Engineer: What is the target?

Analyst: A tail fiber assembly protein from Yersinia, or possibly one domain of it. The site is a helical surface together with the loops near the end of the chain.

Engineer: The target sequence is: MKGFEPSIPDTNGRPVWVNVPPPTPEQLAEIKAINMAQVKVDKSKLISDASDKVEILKDWIEAGQDKAAELKLWKSYRIALDDIDVSTAPDIEWPVAPQ

The binder is a nanobody, starting as: QVQLQESGGGLVQAGGSLRLSCAASGSTSGIDSMGWYRQAPGKQREFVAISNGEGAIYAGSVKGRFTISRDNAKNTVYLQMNSLEPEDTAVYYCNVFTDDARYWGQGTQVTVSA

Backbone model:
Amino acid sequence: MKGFEPSIPDTNGRPVWVNVPPPTPEQLAEIKAINMAQVKVDKSKLISDASDKVEILKDWIEAGQDKAAELKLWKSYRIALDDIDVSTAPDIEWPVAPQ
Amino acid sequence: QVQLQESGGGLVQAGGSLRLSCAASGSTSGIDSMGWYRQAPGKQREFVAISNGEGAIYAGSVKGRFTISRDNAKNTVYLQMNSLEPEDTAVYYCNVFTDDARYWGQGTQVTVSA
């Protein structure tokens, strides 16, 4: 976040830019905690979805289908997800899921 | 043990291209995945790309601009970096997974000037 944001419009309905004070250390910590919690939730959901795909692909391979390349790709995606350091929230480089 | 040597970094203007290489040596028979991470000044290390030899996974911000590839005979992974932006400025680290361990290179500096 930049240190400036638009103010609430004045009586003429036009926005007025004001100098917003910088966040306190306590406010920065709270913002960080919220961002980390959101990344944790998103990471957990994506890993769960990838794990479901991995298990389904394993079942197809046991049934004789040629899915080994797709399985390896989903495992690589899951490794990249697991590797995410939530402390870098909100600036996360999310891997793109296989199609 | 696996030793990794990156090369190909340098200074390039925005819009330009670079190709990074990372050669693995030593006990290479167990290598499964090879990839790239990067670390910009004052930031933590972040994912760029990983290849399992048959396909690749990319970070969203680099997909379409960067291409990872492997030469398994040489145990070497490449990162072709096109349409470079100043935000791509970082030390790029090679990363290799074997069955039981993860290895990192020493890094190669990439600097993209406006």

How do they meet?

Analyst: Numbering runs sequentially along each chain, with no antibody scheme. The binder's CDR2, CDR3 and framework lie against the target from around Lys72 to Pro98. All structures and effects on binding are computed estimates, untested by experiment. Each step builds on the best design so far, called the reference.

Engineer: Is predicted binding preserved, improved or reduced after Ala59Val in the binder's CDR2?

Analyst: Improved, the prediction says. Alanine only grazes the target's loop from Glu93 to Val96, whereas valine rests against Glu93 and Trp94, probably filling spare room. This becomes the reference.

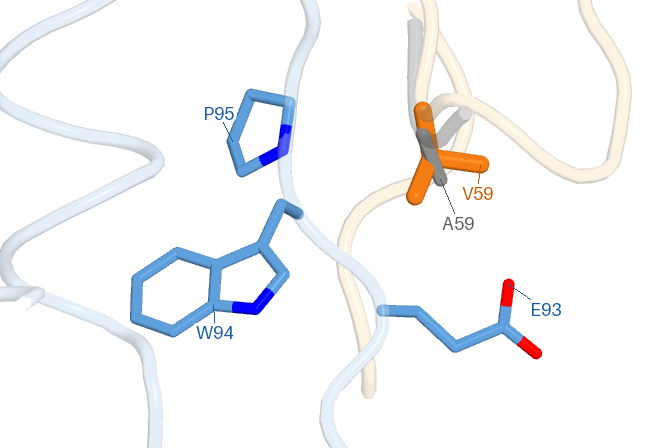
Ala59Val beside target Glu93, Trp94 and Pro95, with the old side chain gray, the new one orange and target residues blue. Here and below, any dashes link polar atoms that lie close in one sampled model; the text goes by what most predictions agree on, which may be fewer bonds.

Engineer: Would Arg102Thr, in CDR3, be expected to raise or lower binding?

Analyst: Lower it sharply, most likely. Arginine forms a salt bridge with the target's Asp83, which short, neutral threonine cannot replace. The variant has no reliable modeled pose, so Arg102 stays.

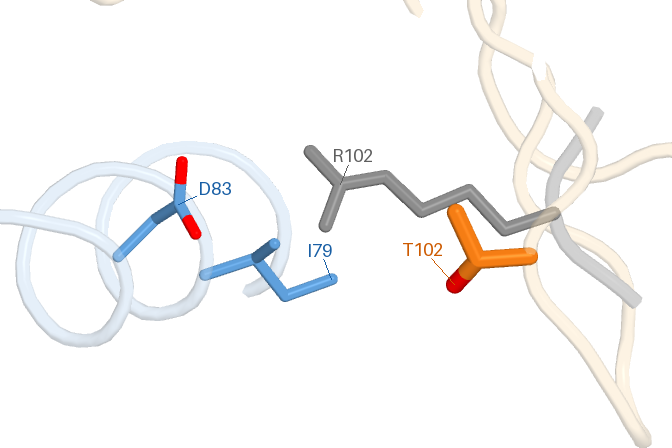
Arg102Thr with target Ile79 and Asp83.

Engineer: Does Ile57Thr with Tyr58Trp, both in CDR2, make a weaker or stronger partner in the model?

Analyst: Far weaker, it appears, with no dependable placement on the target. In the reference, Ile57 sits against the target's Leu73, Ser76, Tyr77 and Pro98, while Tyr58 makes a backbone hydrogen bond with its Val96. Polar threonine may suit that largely nonpolar patch poorly, but either swap could be responsible. Neither is kept.

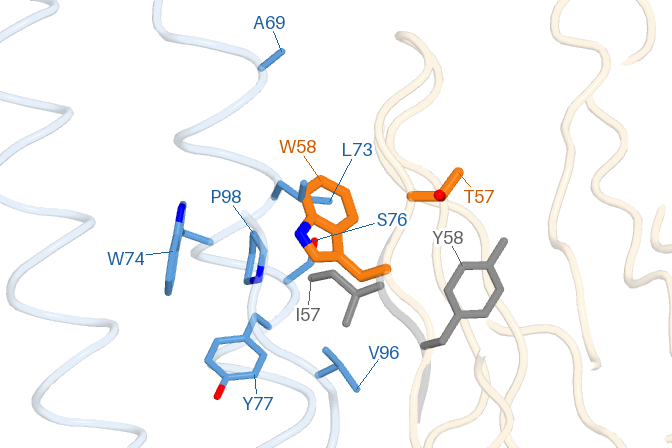
Ile57Thr and Tyr58Trp laid onto the earlier pose, near target Leu73, Tyr77 and Val96.

Engineer: Is Ile57Phe with Arg102Trp an improvement over the reference?

Analyst: No, it's predicted to be a major setback, and the pose is uncertain. Tryptophan gives up the charge that pairs with the target's Asp83, and phenylalanine may crowd the space isoleucine occupies. Their effects can't be separated, and both are dropped.

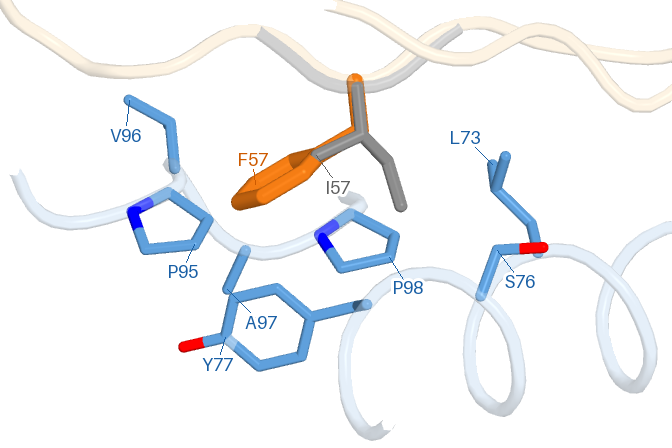
Ile57Phe laid onto the earlier pose, near target Leu73, Tyr77 and Pro98.

Engineer: How would Ile57Pro alone change engagement with the target?

Analyst: It greatly weakens predicted engagement, leaving no convincing pose. Proline may miss isoleucine's contacts with the target's Leu73 and Tyr77, or distort the backbone beside the hydrogen bond at binder position 58. The reference stands.

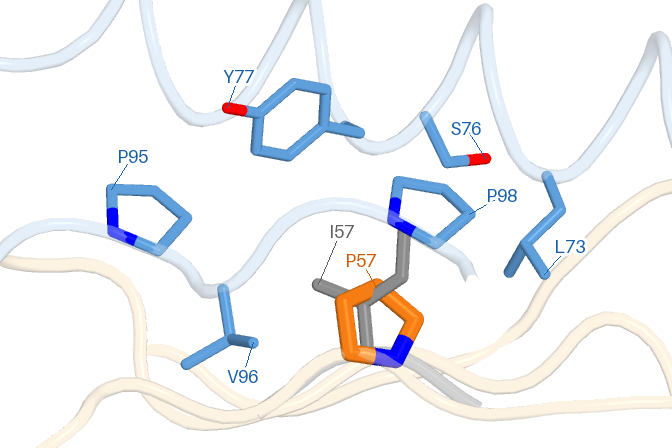
Ile57Pro among target Leu73, Ser76, Tyr77 and Pro98.

Engineer: And after Ile50Val with Ile57Val in CDR2, is computed binding preserved, improved or reduced?

Analyst: Improved, in the model. Position 50 still touches the target's Ser76, while position 57 lets go of Ser76 but keeps Leu73, Tyr77 and Pro98. Valine remains branched and nonpolar, and its smaller size may let the surfaces settle together. The credit belongs to the pair, and both enter the reference.

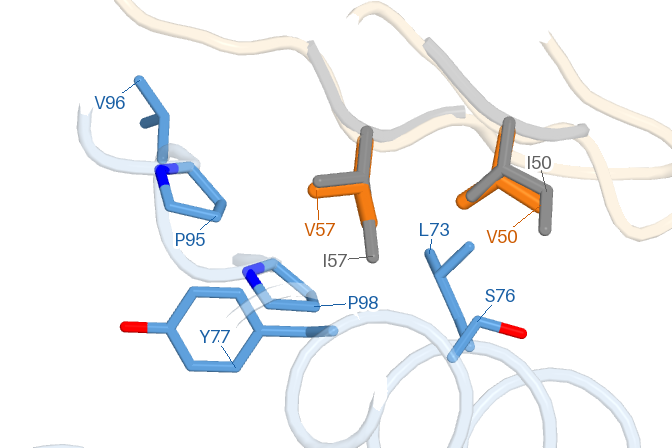
Ile50Val and Ile57Val with target Leu73, Ser76, Tyr77 and Pro98.

Engineer: Is Tyr58Met with Phe97Ser, the latter in CDR3, predicted to raise or lower binding?

Analyst: Lower it a great deal, most likely. Met58 keeps the backbone bond to the target's Val96, but the binder's Lys63 loses touch with that residue. Small, polar Ser97 also gives up phenylalanine's packing against the target's Ile79. Either loss could matter, and the pair is discarded.

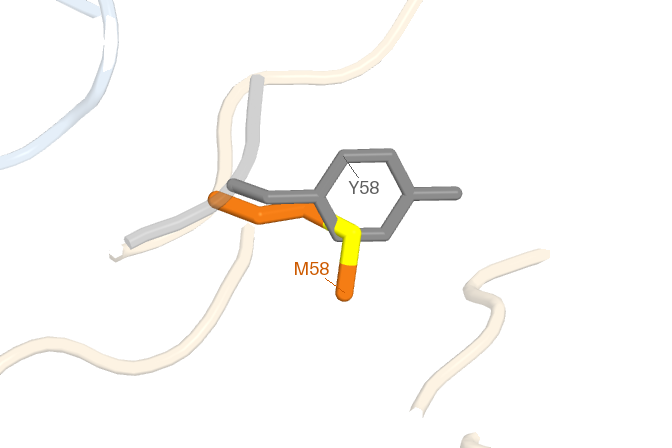
Tyr58Met, with no target residue close enough to be drawn.

Engineer: Is the Asn52Val variant, in CDR2, predicted to be a weaker or stronger partner?

Analyst: Stronger, it appears. Asparagine hydrogen-bonds to the backbone of the target's Ala69 and touches Leu73. Valine lies against both Lys72 and Leu73, though the hydrogen bond goes, as does the contact between binder Glu54 and Ala69. Nonpolar packing against leucine and lysine's hydrocarbon stem seems worth more here. Val52 joins the reference.

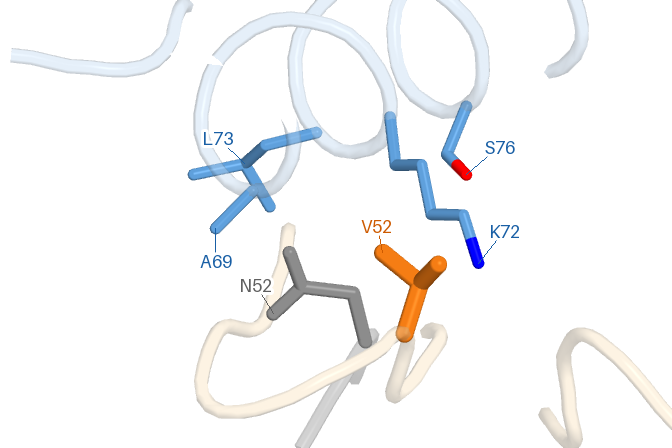
Asn52Val with target Ala69, Lys72 and Leu73.

Engineer: Does Val52Asp with Val59Ala improve on the reference?

Analyst: No, the model makes it a long step backward. Asp52 still touches the target's Lys72 and Leu73, but puts a charge against leucine without gaining a salt bridge to lysine. Ala59 reverts to skimming the loop around Trp94, undoing an earlier gain. Both may contribute, and the valines stay.

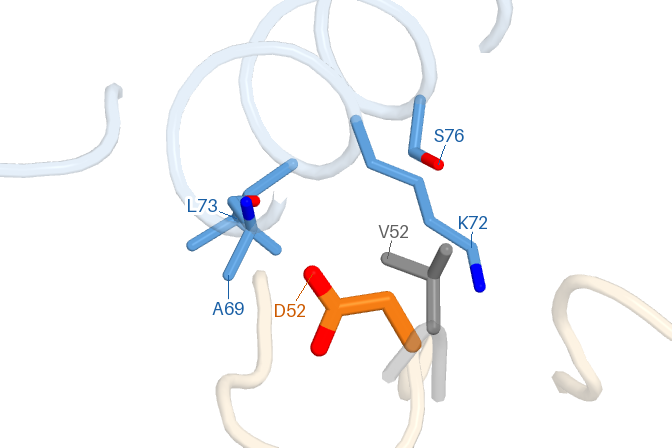
Val52Asp with target Ala69, Lys72 and Leu73.

Engineer: How would Phe97Ile change engagement?

Analyst: It leaves predicted engagement about the same. Isoleucine meets the target's Ile79 as phenylalanine does, suggesting this contact needs no aromatic ring. With nothing gained, the reference keeps Phe97.

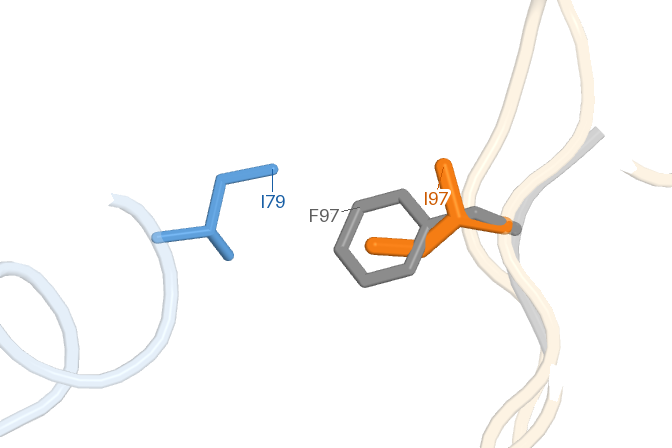
Phe97Ile beside target Ile79.

Engineer: Is modeled binding preserved, improved or reduced with Val57Ala and Tyr58Ser?

Analyst: Heavily reduced, by prediction, with no trustworthy pose. Alanine may be too short to match valine's contacts with the target's Leu73 and Tyr77, while serine removes the ring from the residue bonded to its Val96. Neither swap is isolated, and neither is kept.

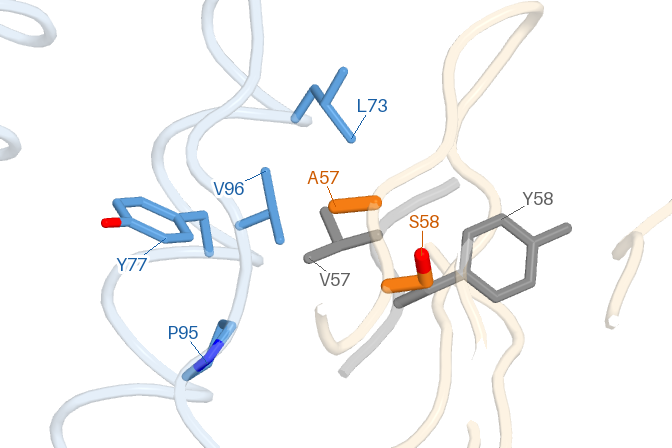
Val57Ala and Tyr58Ser with target Leu73, Tyr77, Pro95 and Val96.

Engineer: Would Asp32Ser, in CDR1, be expected to raise or lower binding?

Analyst: Lower it, most likely. In the current reference, Asp32 forms a salt bridge with the target's Lys72. Serine is polar but uncharged and finds no lasting contact, so aspartate stays.

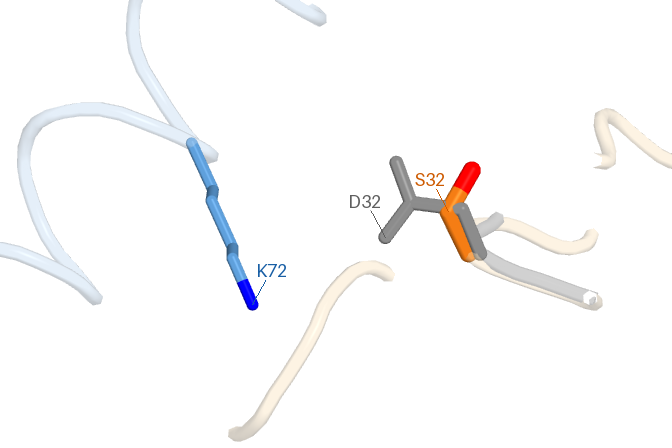
Asp32Ser near target Lys72.

Engineer: Is Asp32Ala, then, expected to be a weaker or stronger partner?

Analyst: Weaker, it appears, and it is set aside. Alanine likewise loses the bridge to the target's Lys72 and gains nothing. That both neutral swaps suffer points to the value of the negative charge.

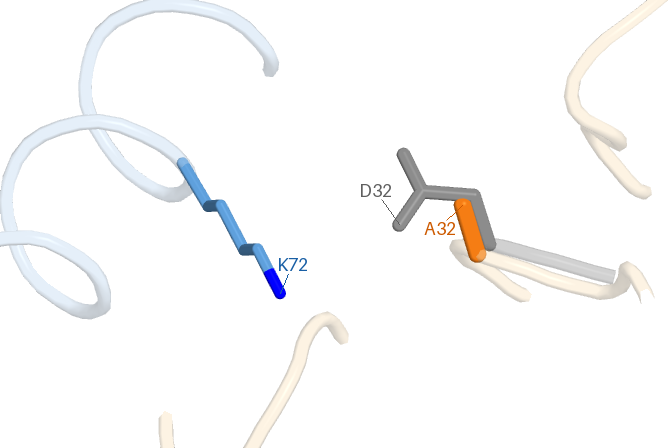
Asp32Ala near target Lys72.

Engineer: Is Tyr58Asp on its own an improvement?

Analyst: No, it's a predicted step backward, so Tyr58 remains. The backbone bond to the target's Val96 survives, but the binder's Lys63 again loses contact with Val96. Tyrosine's side chain may help hold that part of the binder in shape.

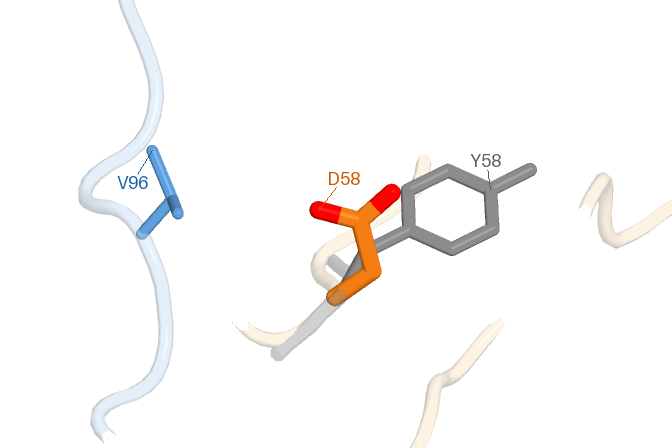
Tyr58Asp near target Val96.

Engineer: What would Gly55Ser, in CDR2, do to engagement?

Analyst: It weakens modeled engagement. Glycine hardly reaches the target's Leu73, while serine presses against it, so the contacts don't explain the loss. Perhaps the loop needs a backbone shape that glycine adopts more easily. Gly55 stays.

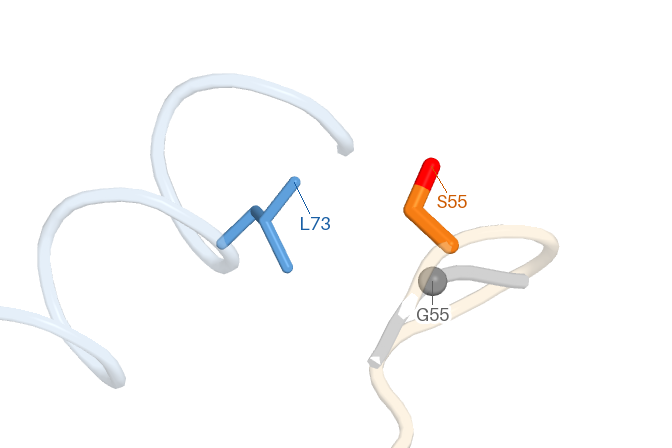
Gly55Ser beside target Leu73.

Engineer: Does Val57Pro preserve, improve or reduce predicted binding?

Analyst: It severely reduces predicted binding and is dropped. Valine's fit against the target's Leu73 and Tyr77 gives way to an unresolved pose. Proline is nonpolar too, so its shape or backbone restriction is the likelier problem.

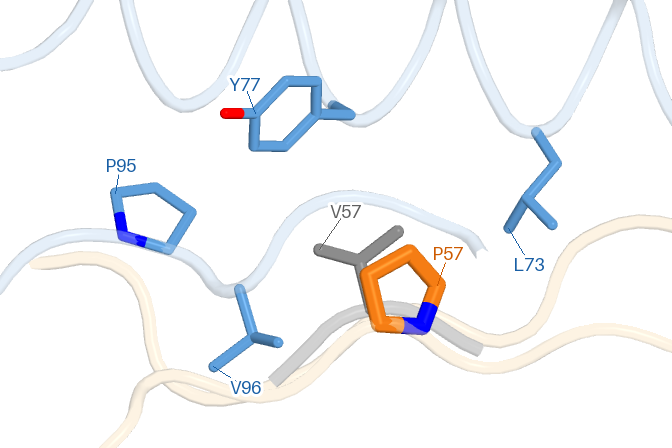
Val57Pro with target Leu73, Tyr77, Pro95 and Val96.

Engineer: Would Val59Ile with Phe97Met be expected to raise or lower binding?

Analyst: Neither; it would likely leave predicted binding about level. Ile59 keeps valine's contacts with the target's Glu93 and Trp94, while Met97 only brushes Ile79. The swaps could each be neutral or could offset one another. The reference is unchanged.

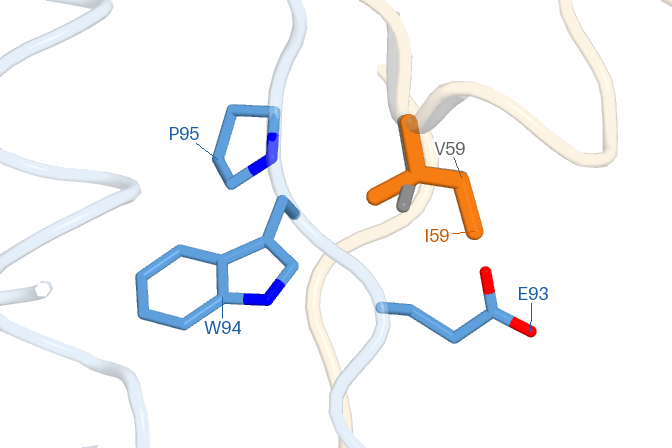
Val59Ile beside target Glu93, Trp94 and Pro95.

Engineer: Does Ala56Ile, in CDR2, with Phe97Met give a weaker or stronger partner in the model?

Analyst: Weaker, it appears. Ile56 scarcely touches the target's Leu73, just like alanine, and Met97 packs against Ile79 as phenylalanine does. The binder's Gln44 shifts from target Thr88 to Asp85, its Val57 reaches Pro98, and its Asp32 gains packing with Lys72. None of that clearly explains the decline. Met97's earlier showing casts suspicion on Ile56 without proving it, and both are left out.

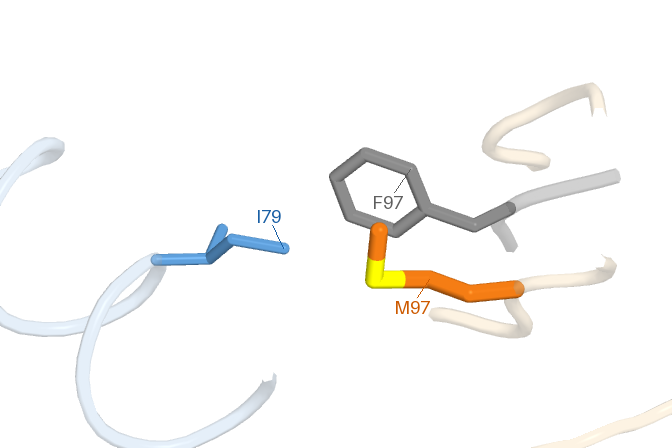
Phe97Met beside target Ile79.

Engineer: Is Asp32Gly with Tyr58Ala an improvement over the reference?

Analyst: No, it's predicted to be far worse. Gly32 loses the salt bridge to the target's Lys72. Ala58 keeps the backbone bond to Val96, but binder Lys63 comes away from that residue once more. A new contact between binder Gln44 and target Asp85 apparently cannot compensate, and the reference holds.

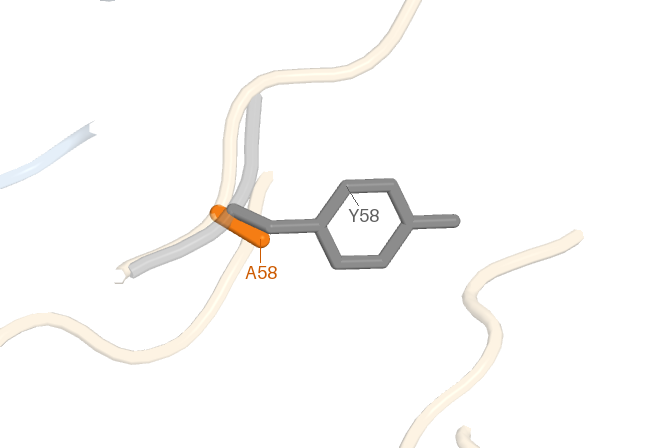
Tyr58Ala, with no target residue close enough to be drawn.

Engineer: Which design comes out best overall?

Analyst: The one carrying Ile50Val, Asn52Val, Ile57Val and Ala59Val. It is predicted to bind far better than the start, with a confidently modeled interface.

Its sequence is: QVQLQESGGGLVQAGGSLRLSCAASGSTSGIDSMGWYRQAPGKQREFVAVSVGEGAVYVGSVKGRFTISRDNAKNTVYLQMNSLEPEDTAVYYCNVFTDDARYWGQGTQVTVSA

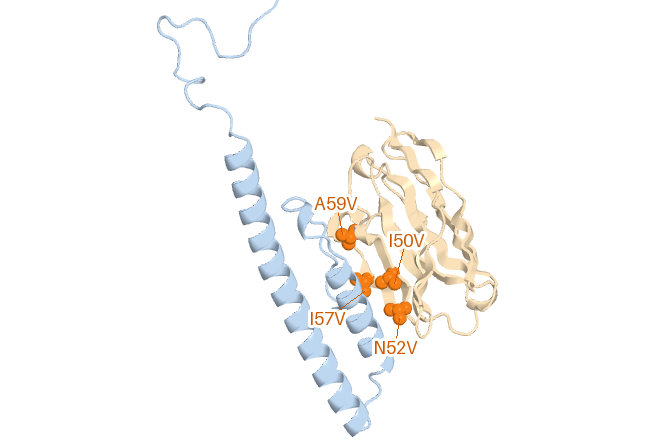
The final complex, with the target pale blue, the binder pale orange and side chains that differ from the start as orange spheres.

Engineer: So what does this target want from a binder?

Analyst: The predictions favor compact, branched, nonpolar side chains in CDR2: Val52 against the target's Lys72 and Leu73, Val57 against Leu73 and Tyr77, and Val59 against Glu93 and Trp94. Val50 comes along with Val57 but has no clear final contact. They also favor two salt bridges, binder Asp32 to target Lys72 and binder Arg102 to target Asp83. Binder position 97 seems to want a sizable nonpolar group against Ile79, with phenylalanine and isoleucine about equal.

The binder's Tyr58 and Gly60 form backbone bonds to the target's Val96 and Trp94, and no variant replacing Tyr58 does as well. Gly60 is never varied, nor are the other framework contacts, including Tyr37 with target Asp83, Phe47 with Ala80 and Pro95, and Ser61 with Glu93.

The models argue against removing either bridging charge, putting proline at 57 or replacing Gly55 with serine. Polar, tiny or bulky residues at 57, aspartate at 52 and serine at 97 look unfavorable too, though each appears only alongside another swap.